# Side-chain changes in a minibinder against a Vibrionaceae DUF924 protein

The target was a DUF924 domain-containing protein from Vibrionaceae.

Target sequence: MDYIEVLDFWFGDAEVPSPNEEVKALWFESADNADNTIRDRFLPHVSMAGEGKLSQWLSSPEGALAHIILLDQFSRNIYRGLSAAFRYDDFALALCKRGMASAQDMQLAPVQRAFFYMPLQHSEYLEDQEESLFRFSQLCDEVAENEEAGLFENFYRHARSHYDVVKRFGRFPHRNAALGRLSTEDELQWLADGGARFKQ

Starting binder sequence: GESDEEAEEREMKRERLETQIELLHKQIAKTKALIKKYGALVAAGPKGVSAAQAADNKLLYKIYAKSLPLVKKWLKNAKKNLKKYQ

Backbone model:
């Protein structure tokens, strides 16, 4: 089982990650066929990652990234609408923080780093959301003269949207139903007014 | 003159950089507090704590002490970048 297969799928080319429109659609659009493809090909990978059976991947920056993508991204595709979509968020976050502490993230291309940091954006802790905003803001600075600058501005806007929700409510109200959490009256009103669901 | 679209893009970049500066000030304050905390724990020595906890205290102290100059450099750079959009 090889982490290169995960990166080839998610970025189009693990060696030269340069997202085309099909890859961007995979990232930003919810589609049943993409979810089904990920489930058919990668469910065993996600299960093994969640059970801690892919720890050998963590020795390289690319392997750590693939492991994070399995836990944070593919879980959301496979288990959309279910609490299982979020089951591995704490594990993905721990791997993100471990990789940042050892500078694994800095060995990756900017577009790969966006997904390395994504577990921060999915955390319900405000300090992690602040780190998310900071990291996505740094990416914007790094690619400011690059033709892909707009993509990273879009990543930052998503990070800001998540931050604003956690800052306001201390959690993501859109997850309450799936997690069996009672919503507050303020959260229910916000959801009824069209509050962000982040594709869940 | 600046177009409406250019003015909006400039304001969005200003907002992002202003937020970045705010977060960096918070990070500096937090880092200074953590350096003080773990510096005191290391100076007190290993009494009353496990060998693993003592090793963790030393490691965390080194991490935060090493990171402070980097965070201060990031703040200086963010302020320089903000001037481009004011």
């Amino acid at each position: 089982m090889d982490y290169i297969e995960v990166l080839d799928f998610w970025f189009g080319d693990a060696e030269v990650p340069s997202p085309n429109e099909e890859v961007k659609a995979l990232w930003f659009e919810s589609a049943d066929n993409a979810d089904n493809t990920i489930r058919d090909r990668f469910l065993p990978h996600v299960s093994m990652a969640g059970e801690g059976k892919l720890s050998q991947w963590l020795s390289s920056p690319e392997g750590a990234l693939a492991h994070i993508i399995l836990l944070d991204q593919f879980s959301r595709n496979i288990y959309r609408g279910l609490s299982a979509a979020f089951r591995y968020d704490d594990f993905a976050l721990a791997l993100c923080k471990r990789g940042m502490a050892s500078a694994q993230d800095m060995q990756l291309a900017p577009v790969q780093r966006a997904f390395f940091y994504m577990p921060l954006q999915h955390s319900e802790y405000l300090e992690d959301q602040e780190e998310s905003l900071f990291r996505f803001s740094q990416l914007c600075d790094e690619v400011a003269e690059n033709e892909e600058a707009g993509l990273f501005e879009n990543f930052y806007r998503h990070a800001r949207s998540h931050y604003d929700v956690v800052k306001r409510f201390g959690r993501f109200p859109h997850r309450n139903a799936a997690l069996g959490r009672l919503s507050t009256e303020d959260e229910l009103q916000w959801l009824a007014d069209g509050g962000a669901r982040f594709k869940q | 003159g600046e177009s409406d679209e250019e003015a909006e893009e400039r304001e969005m970049k200003r907002e992002r950089l202003e937020t970045q500066i705010e977060l960096l000030h918070k990070q500096i304050a937090k880092t200074k507090a953590l350096i003080k905390k773990y510096g005191a724990l290391v100076a007190a020595g290993p009494k009353g704590v496990s060998a693993a906890q003592a090793a963790d205290n030393k490691l965390l102290y080194k991490i935060y002490a090493k990171s402070l100059p980097l965070v201060k450099k990031w703040l200086k750079n963010a302020k320089k970048n903000l001037k481009k959009y004011q």

All structures and binding effects described here were computed, and would need to be confirmed by experiment.

## The interface around target Phe134, Asp141 and Arg160

The first design, T19E, was predicted to impair binding relative to the starting sequence, which remained the incumbent. Thr19, in binder helix 1, had hydrogen-bonded to target Arg160. Glutamate lay against that arginine, formed a salt bridge with it and hydrogen-bonded to target Tyr156. Other polar contacts appeared too, but binder Gln20 lost its hydrogen bonds to target Ser137 and Asp141 and bonded to Tyr156 instead. That rearrangement may have cost more than the new pairs returned.

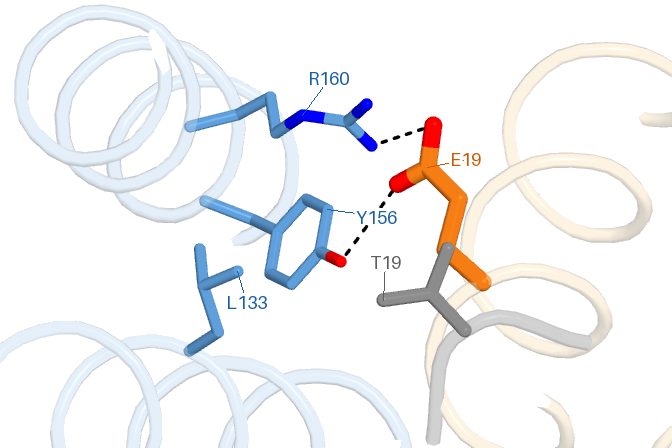
T19E with the old side chain in gray, the new one in orange, and target Leu133, Tyr156 and Arg160 in blue. Each close-up shows one of several predicted models, with close polar atoms joined by dashes; the text counts only contacts that most of the models share.

W74M, in binder helix 2, left predicted binding about the same and was not kept. Methionine rested on target Phe134 as tryptophan had, and binder Arg16 gained a salt bridge to target Glu153. A flexible hydrophobic chain could apparently stand in for the indole ring in this background.

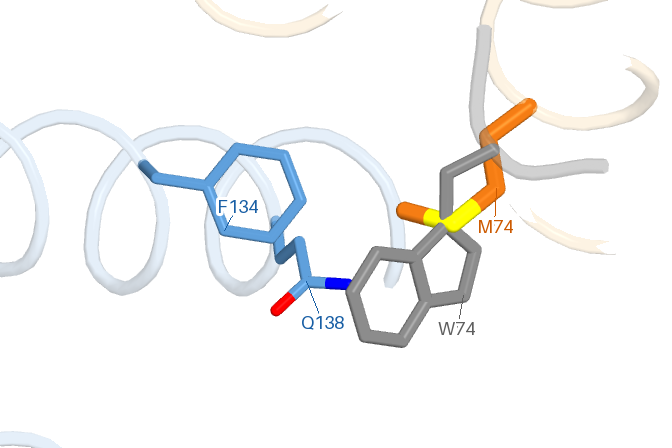
W74M beside target Phe134 and Gln138.

The calculation favored Q20F, in helix 1, and this design became the incumbent. Glutamine had touched target Phe134 and hydrogen-bonded to Ser137 and Asp141, whereas phenylalanine lay across all three and Gln138 as well. Binder Leu23 and Gln27 also came into contact with target Phe134, and binder Trp74 with target Gln138. The broader packing probably outweighed the lost hydrogen bonds, which included one from binder Arg16 to target Ser137 and that from binder Thr19 to target Arg160. Even polar residues on a helix can offer carbon surface for a ring to cover.

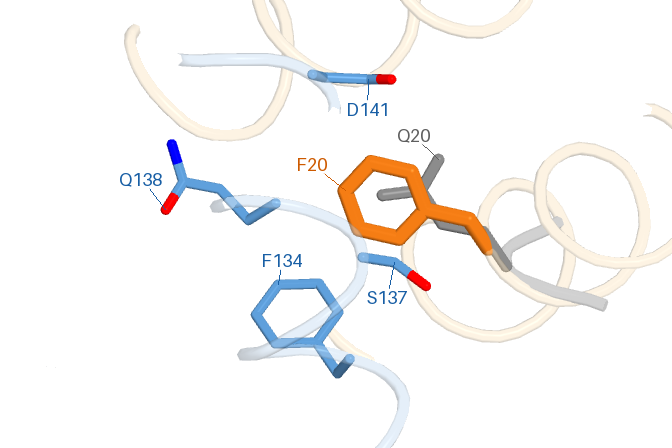
Q20F among target Phe134, Ser137, Gln138 and Asp141.

R16M was predicted to impair binding severely, and arginine stayed. From helix 1, binder Arg16 had hydrogen-bonded to the backbone of target Ser137, lain against Cys140 and Tyr156, and formed a salt bridge with Asp141. Methionine can mimic arginine's aliphatic stem but supplies neither its charge nor its hydrogen-bond donors. The variant could not be placed reliably on the target, so its contacts were unknown, though the loss of a polar anchor was a plausible cause.

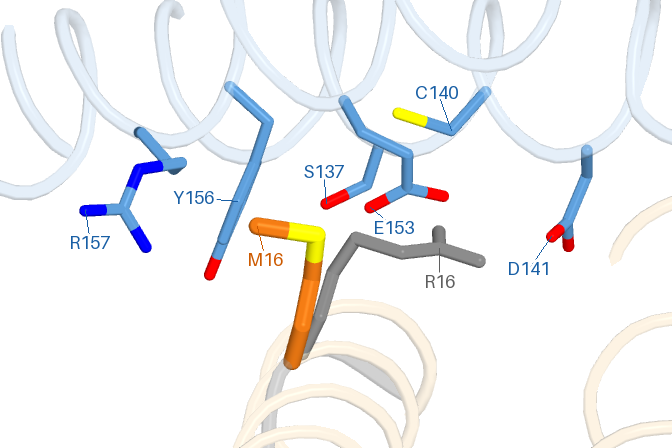
R16M laid onto the incumbent's pose, with target Ser137, Cys140, Asp141 and Tyr156 among the residues drawn.

With Q27K, further along helix 1, predicted binding hardly moved and the incumbent stood. Lysine kept the contact with target Phe134 and added a salt bridge to Glu131, while the hydrogen bonds lost earlier by binder Arg16 and Thr19 returned. However, binder Phe20 lost its contact with target Asp141, and binder Trp74 its contact with target Gln138. The polar gains and packing losses may have cancelled.

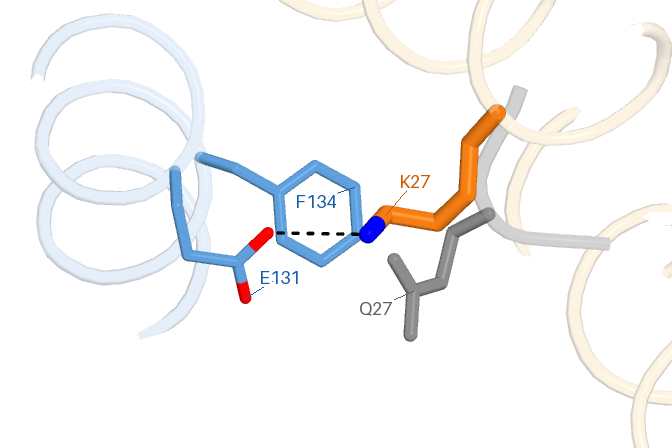
Q27K next to target Glu131 and Phe134.

## Toward the two ends of binder helix 1

M12F was predicted to improve binding and was carried forward with Q20F. Methionine had only grazed target Arg157, while phenylalanine settled against both Tyr156 and Arg157. Binder Glu9 gained a salt bridge to that arginine, although binder Arg16 lost its packing against target Ser137. A rigid, flat ring pairs well with tyrosine and with arginine's long side chain, which likely let it make better use of this patch.

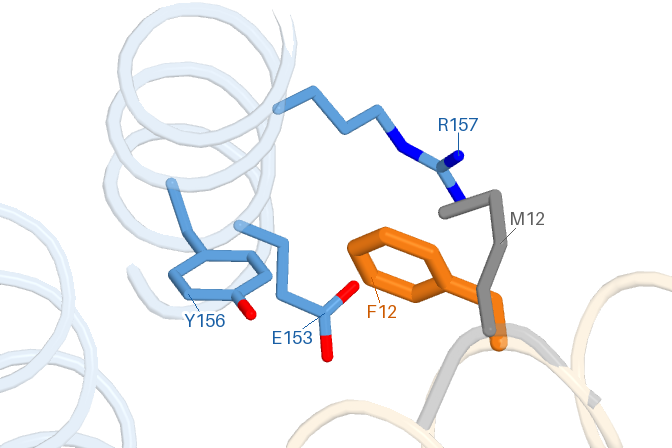
M12F facing target Glu153, Tyr156 and Arg157.

The calculation was indifferent to A29K, so alanine was retained. Neither side chain made a lasting contact with the target, and no other contacts changed. Both residues suit a helix, so there was probably little to gain or lose.

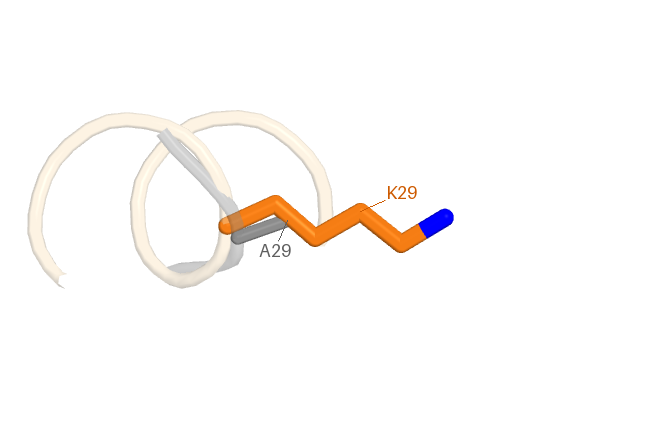
A29K, with no target residue near enough to be drawn.

## Binder helix 2

W74N was disfavored by the calculation and dropped. In the incumbent, binder Trp74 reached target Met106, Phe134 and Gln138, but the short, polar asparagine held no steady contact. Binder Phe20 also lost touch with target Asp141, while binder Arg16 regained its packing on target Ser137. Together with the neutral result for methionine, this suggested that position 74 needed hydrophobic reach more than tryptophan in particular.

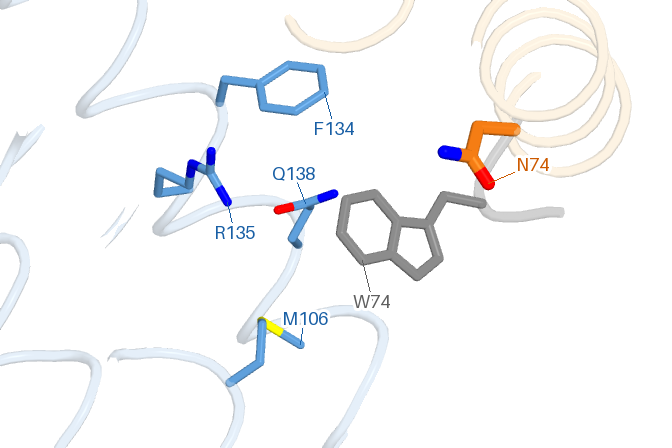
W74N with target Met106, Phe134, Arg135 and Gln138.

The next design, I63N, was favored by the calculation and became the incumbent, now carrying Q20F/M12F/I63N. Isoleucine had leaned on target Ser102, whereas asparagine hydrogen-bonded to the backbone of Ala101. In addition, binder Leu60 came to rest on target Ala101, and binder Lys30 paired with target Glu131. The target helix gives way to a loop at Ala103, and backbone groups near helix ends often lack partners, which may explain why a small amide suited the spot.

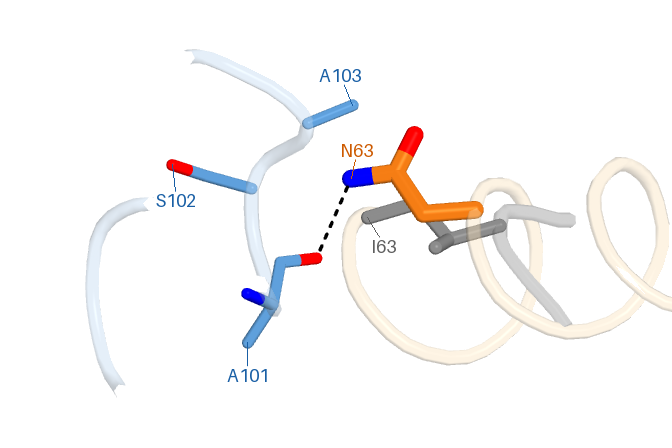
I63N near target Ala101, Ser102 and Ala103.

## Around target Glu153 and Asp141

E9D made no appreciable difference to predicted binding and was not adopted. On helix 1, binder Glu9 had formed a salt bridge with target Arg157 while sitting near the like charge of target Glu153. The shorter aspartate kept the unfavorable neighbor and lost the bridge, and binder Glu15 also lost its bridge to target Arg160. These ion pairs seemed to contribute little, as is common where water competes for the charges.

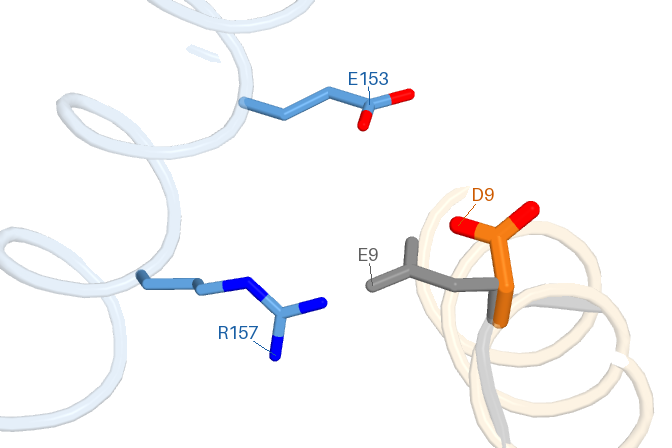
E9D alongside target Glu153 and Arg157.

F20Y was neither favored nor disfavored, so phenylalanine stayed. Tyrosine covered the same target residues, Phe134, Ser137, Gln138 and Asp141, and its hydroxyl gained no hydrogen bond to the target. The shared ring appeared to be what mattered.

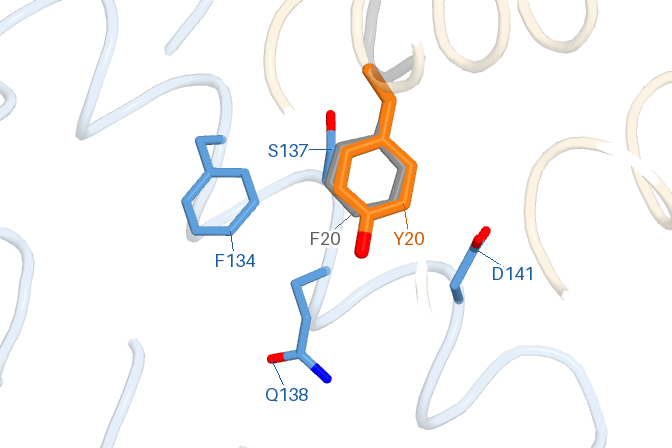
F20Y against target Phe134, Ser137, Gln138 and Asp141.

Near the end of binder helix 2, N81S was predicted to leave binding essentially unchanged and was set aside. Asparagine had only brushed target Asp141, and serine made no persistent contact. So marginal an interaction was presumably cheap to give up.

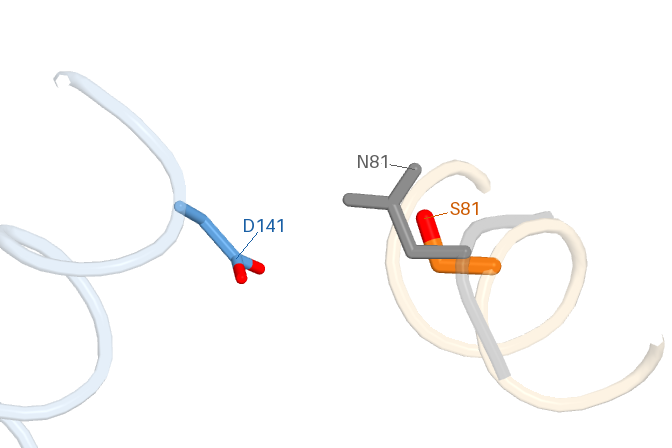
N81S near target Asp141.

The calculation disfavored F20R, and the incumbent held. Arginine still lay along target Ser137, Gln138 and Asp141, adding a hydrogen bond to Gln138 and a salt bridge to Asp141, but it no longer contacted Phe134. Elsewhere, binder Thr19 regained its bond to target Arg160 and binder Lys13 lost a salt bridge to target Glu153. Both glutamine and arginine had thus made polar contacts from position 20 and fared worse than phenylalanine, suggesting that aromatic coverage of the whole patch was worth more.

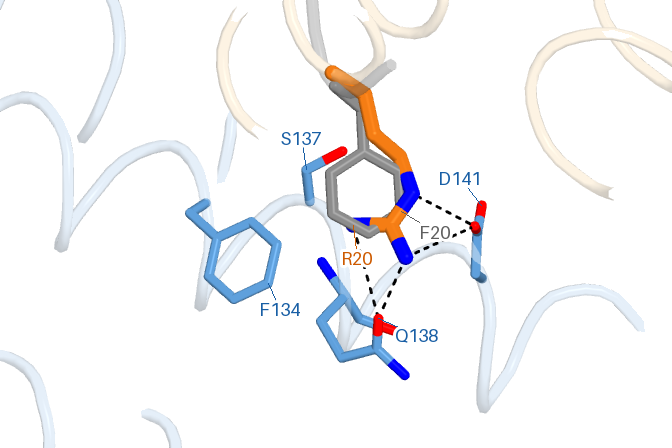
F20R amid target Phe134, Ser137, Gln138 and Asp141.

A78H, in helix 2, was predicted to impair binding greatly and was discarded. Alanine had scarcely reached target Asp141, and histidine hydrogen-bonded to it. Meanwhile, binder Phe20 lost its contact with that aspartate and binder Lys13 its bridge to target Glu153, although binder Thr19 and Lys30 gained polar contacts with target Arg160 and Glu127, respectively. The larger ring may have crowded the place where binder Arg16 and Phe20 met the aspartate, but the contacts alone did not explain so large a penalty.

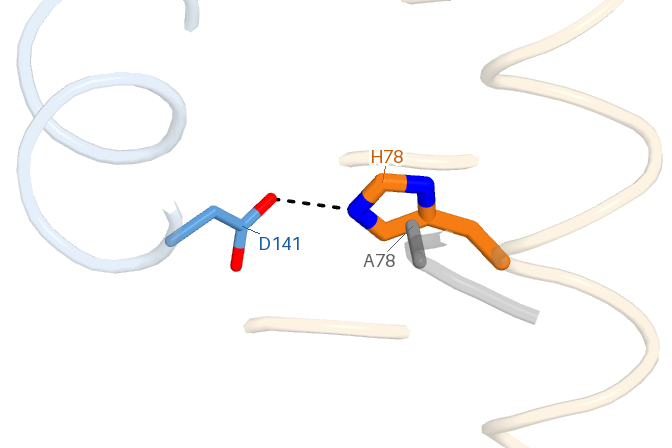
A78H beside target Asp141.

## The middle of binder helix 1

Predicted binding stayed about level with E15F, and glutamate was kept. The change exchanged a salt bridge with target Arg160 for ring packing on the same residue, while binder Phe12 lost a contact with target Glu153. The two ways of engaging the arginine seemed to be of similar value.

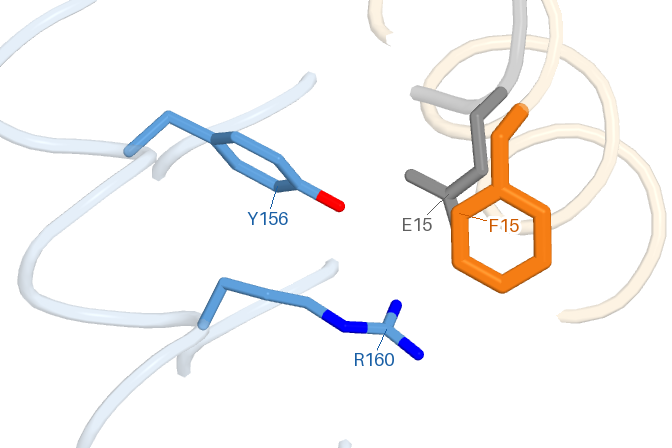
E15F with target Tyr156 and Arg160.

L24P was strongly disfavored by the calculation and went no further. Leucine had sat against target Phe134, which proline hardly reached. Binder Val71 picked up a contact with that ring, but binder Phe20 lost its contact with target Asp141, and binder Glu9 its bridge to target Arg157. Proline lacks the backbone amide hydrogen that a helix relies on, so it probably distorted helix 1 as well as removing hydrophobic surface.

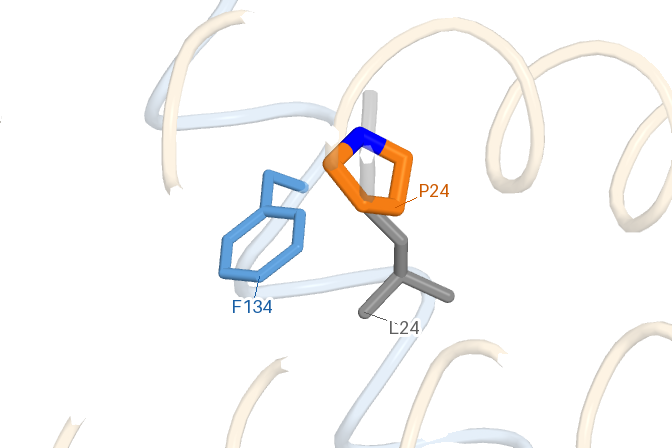
L24P opposite target Phe134.

For R16Q, the calculation predicted a large impairment of binding, and arginine was again retained. As with methionine, no trustworthy bound arrangement emerged. Glutamine can donate hydrogen bonds, but it is shorter than arginine and cannot form a salt bridge with target Asp141. With both a hydrophobic and a neutral polar replacement faring badly, the site appeared to need arginine's combination of reach, charge and hydrogen bonding.

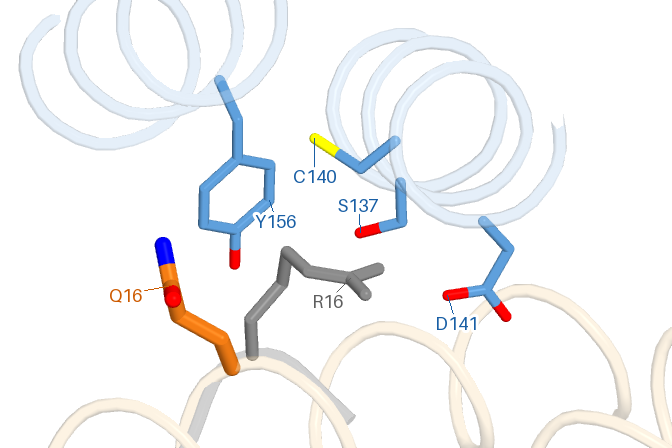
R16Q laid onto the incumbent's pose, with target Ser137, Cys140, Asp141 and Tyr156.

## The whole interface

The best design overall carried M12F/Q20F/I63N and was predicted to bind far better than the starting sequence, with a confidently modelled interface.

Final binder sequence: GESDEEAEEREFKRERLETFIELLHKQIAKTKALIKKYGALVAAGPKGVSAAQAADNKLLYKNYAKSLPLVKKWLKNAKKNLKKYQ

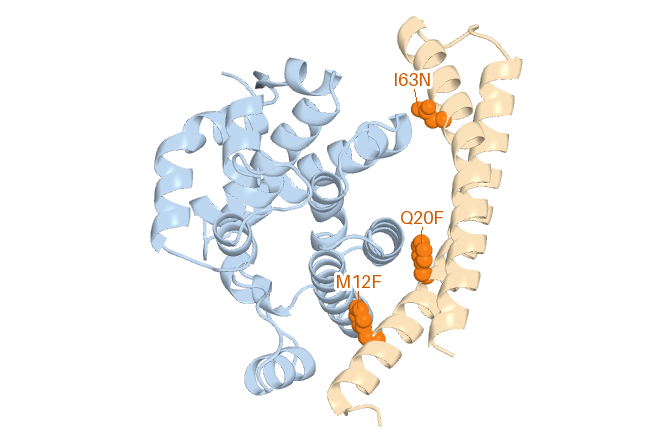
The final complex, with the target in pale blue, the binder in pale orange and the M12F/Q20F/I63N side chains as orange spheres.

The predictions favored a binder anchored by Arg16, which paired with target Asp141, hydrogen-bonded to the Ser137 backbone and lay against Cys140 and Tyr156. They favored an aromatic ring one helical turn to either side: phenylalanine at binder position 12 against target Tyr156 and Arg157, and phenylalanine or tyrosine at position 20 across target Phe134, Ser137, Gln138 and Asp141. Binder Leu23, Leu24 and Gln27 added to the packing around target Phe134. On helix 2, the preference was for a large hydrophobic side chain at position 74 and for asparagine at 63, within reach of the target's Ala101 backbone.

The changes tried at binder positions 9, 15, 27, 29 and 81 made little predicted difference, and an extra salt bridge was no guarantee of a gain. The calculation argued against replacing Arg16, and against glutamate at 19, a polar nonaromatic side chain at 20, a short polar one at 74, histidine in place of the small Ala78, or proline at 24 in the middle of the main binding helix.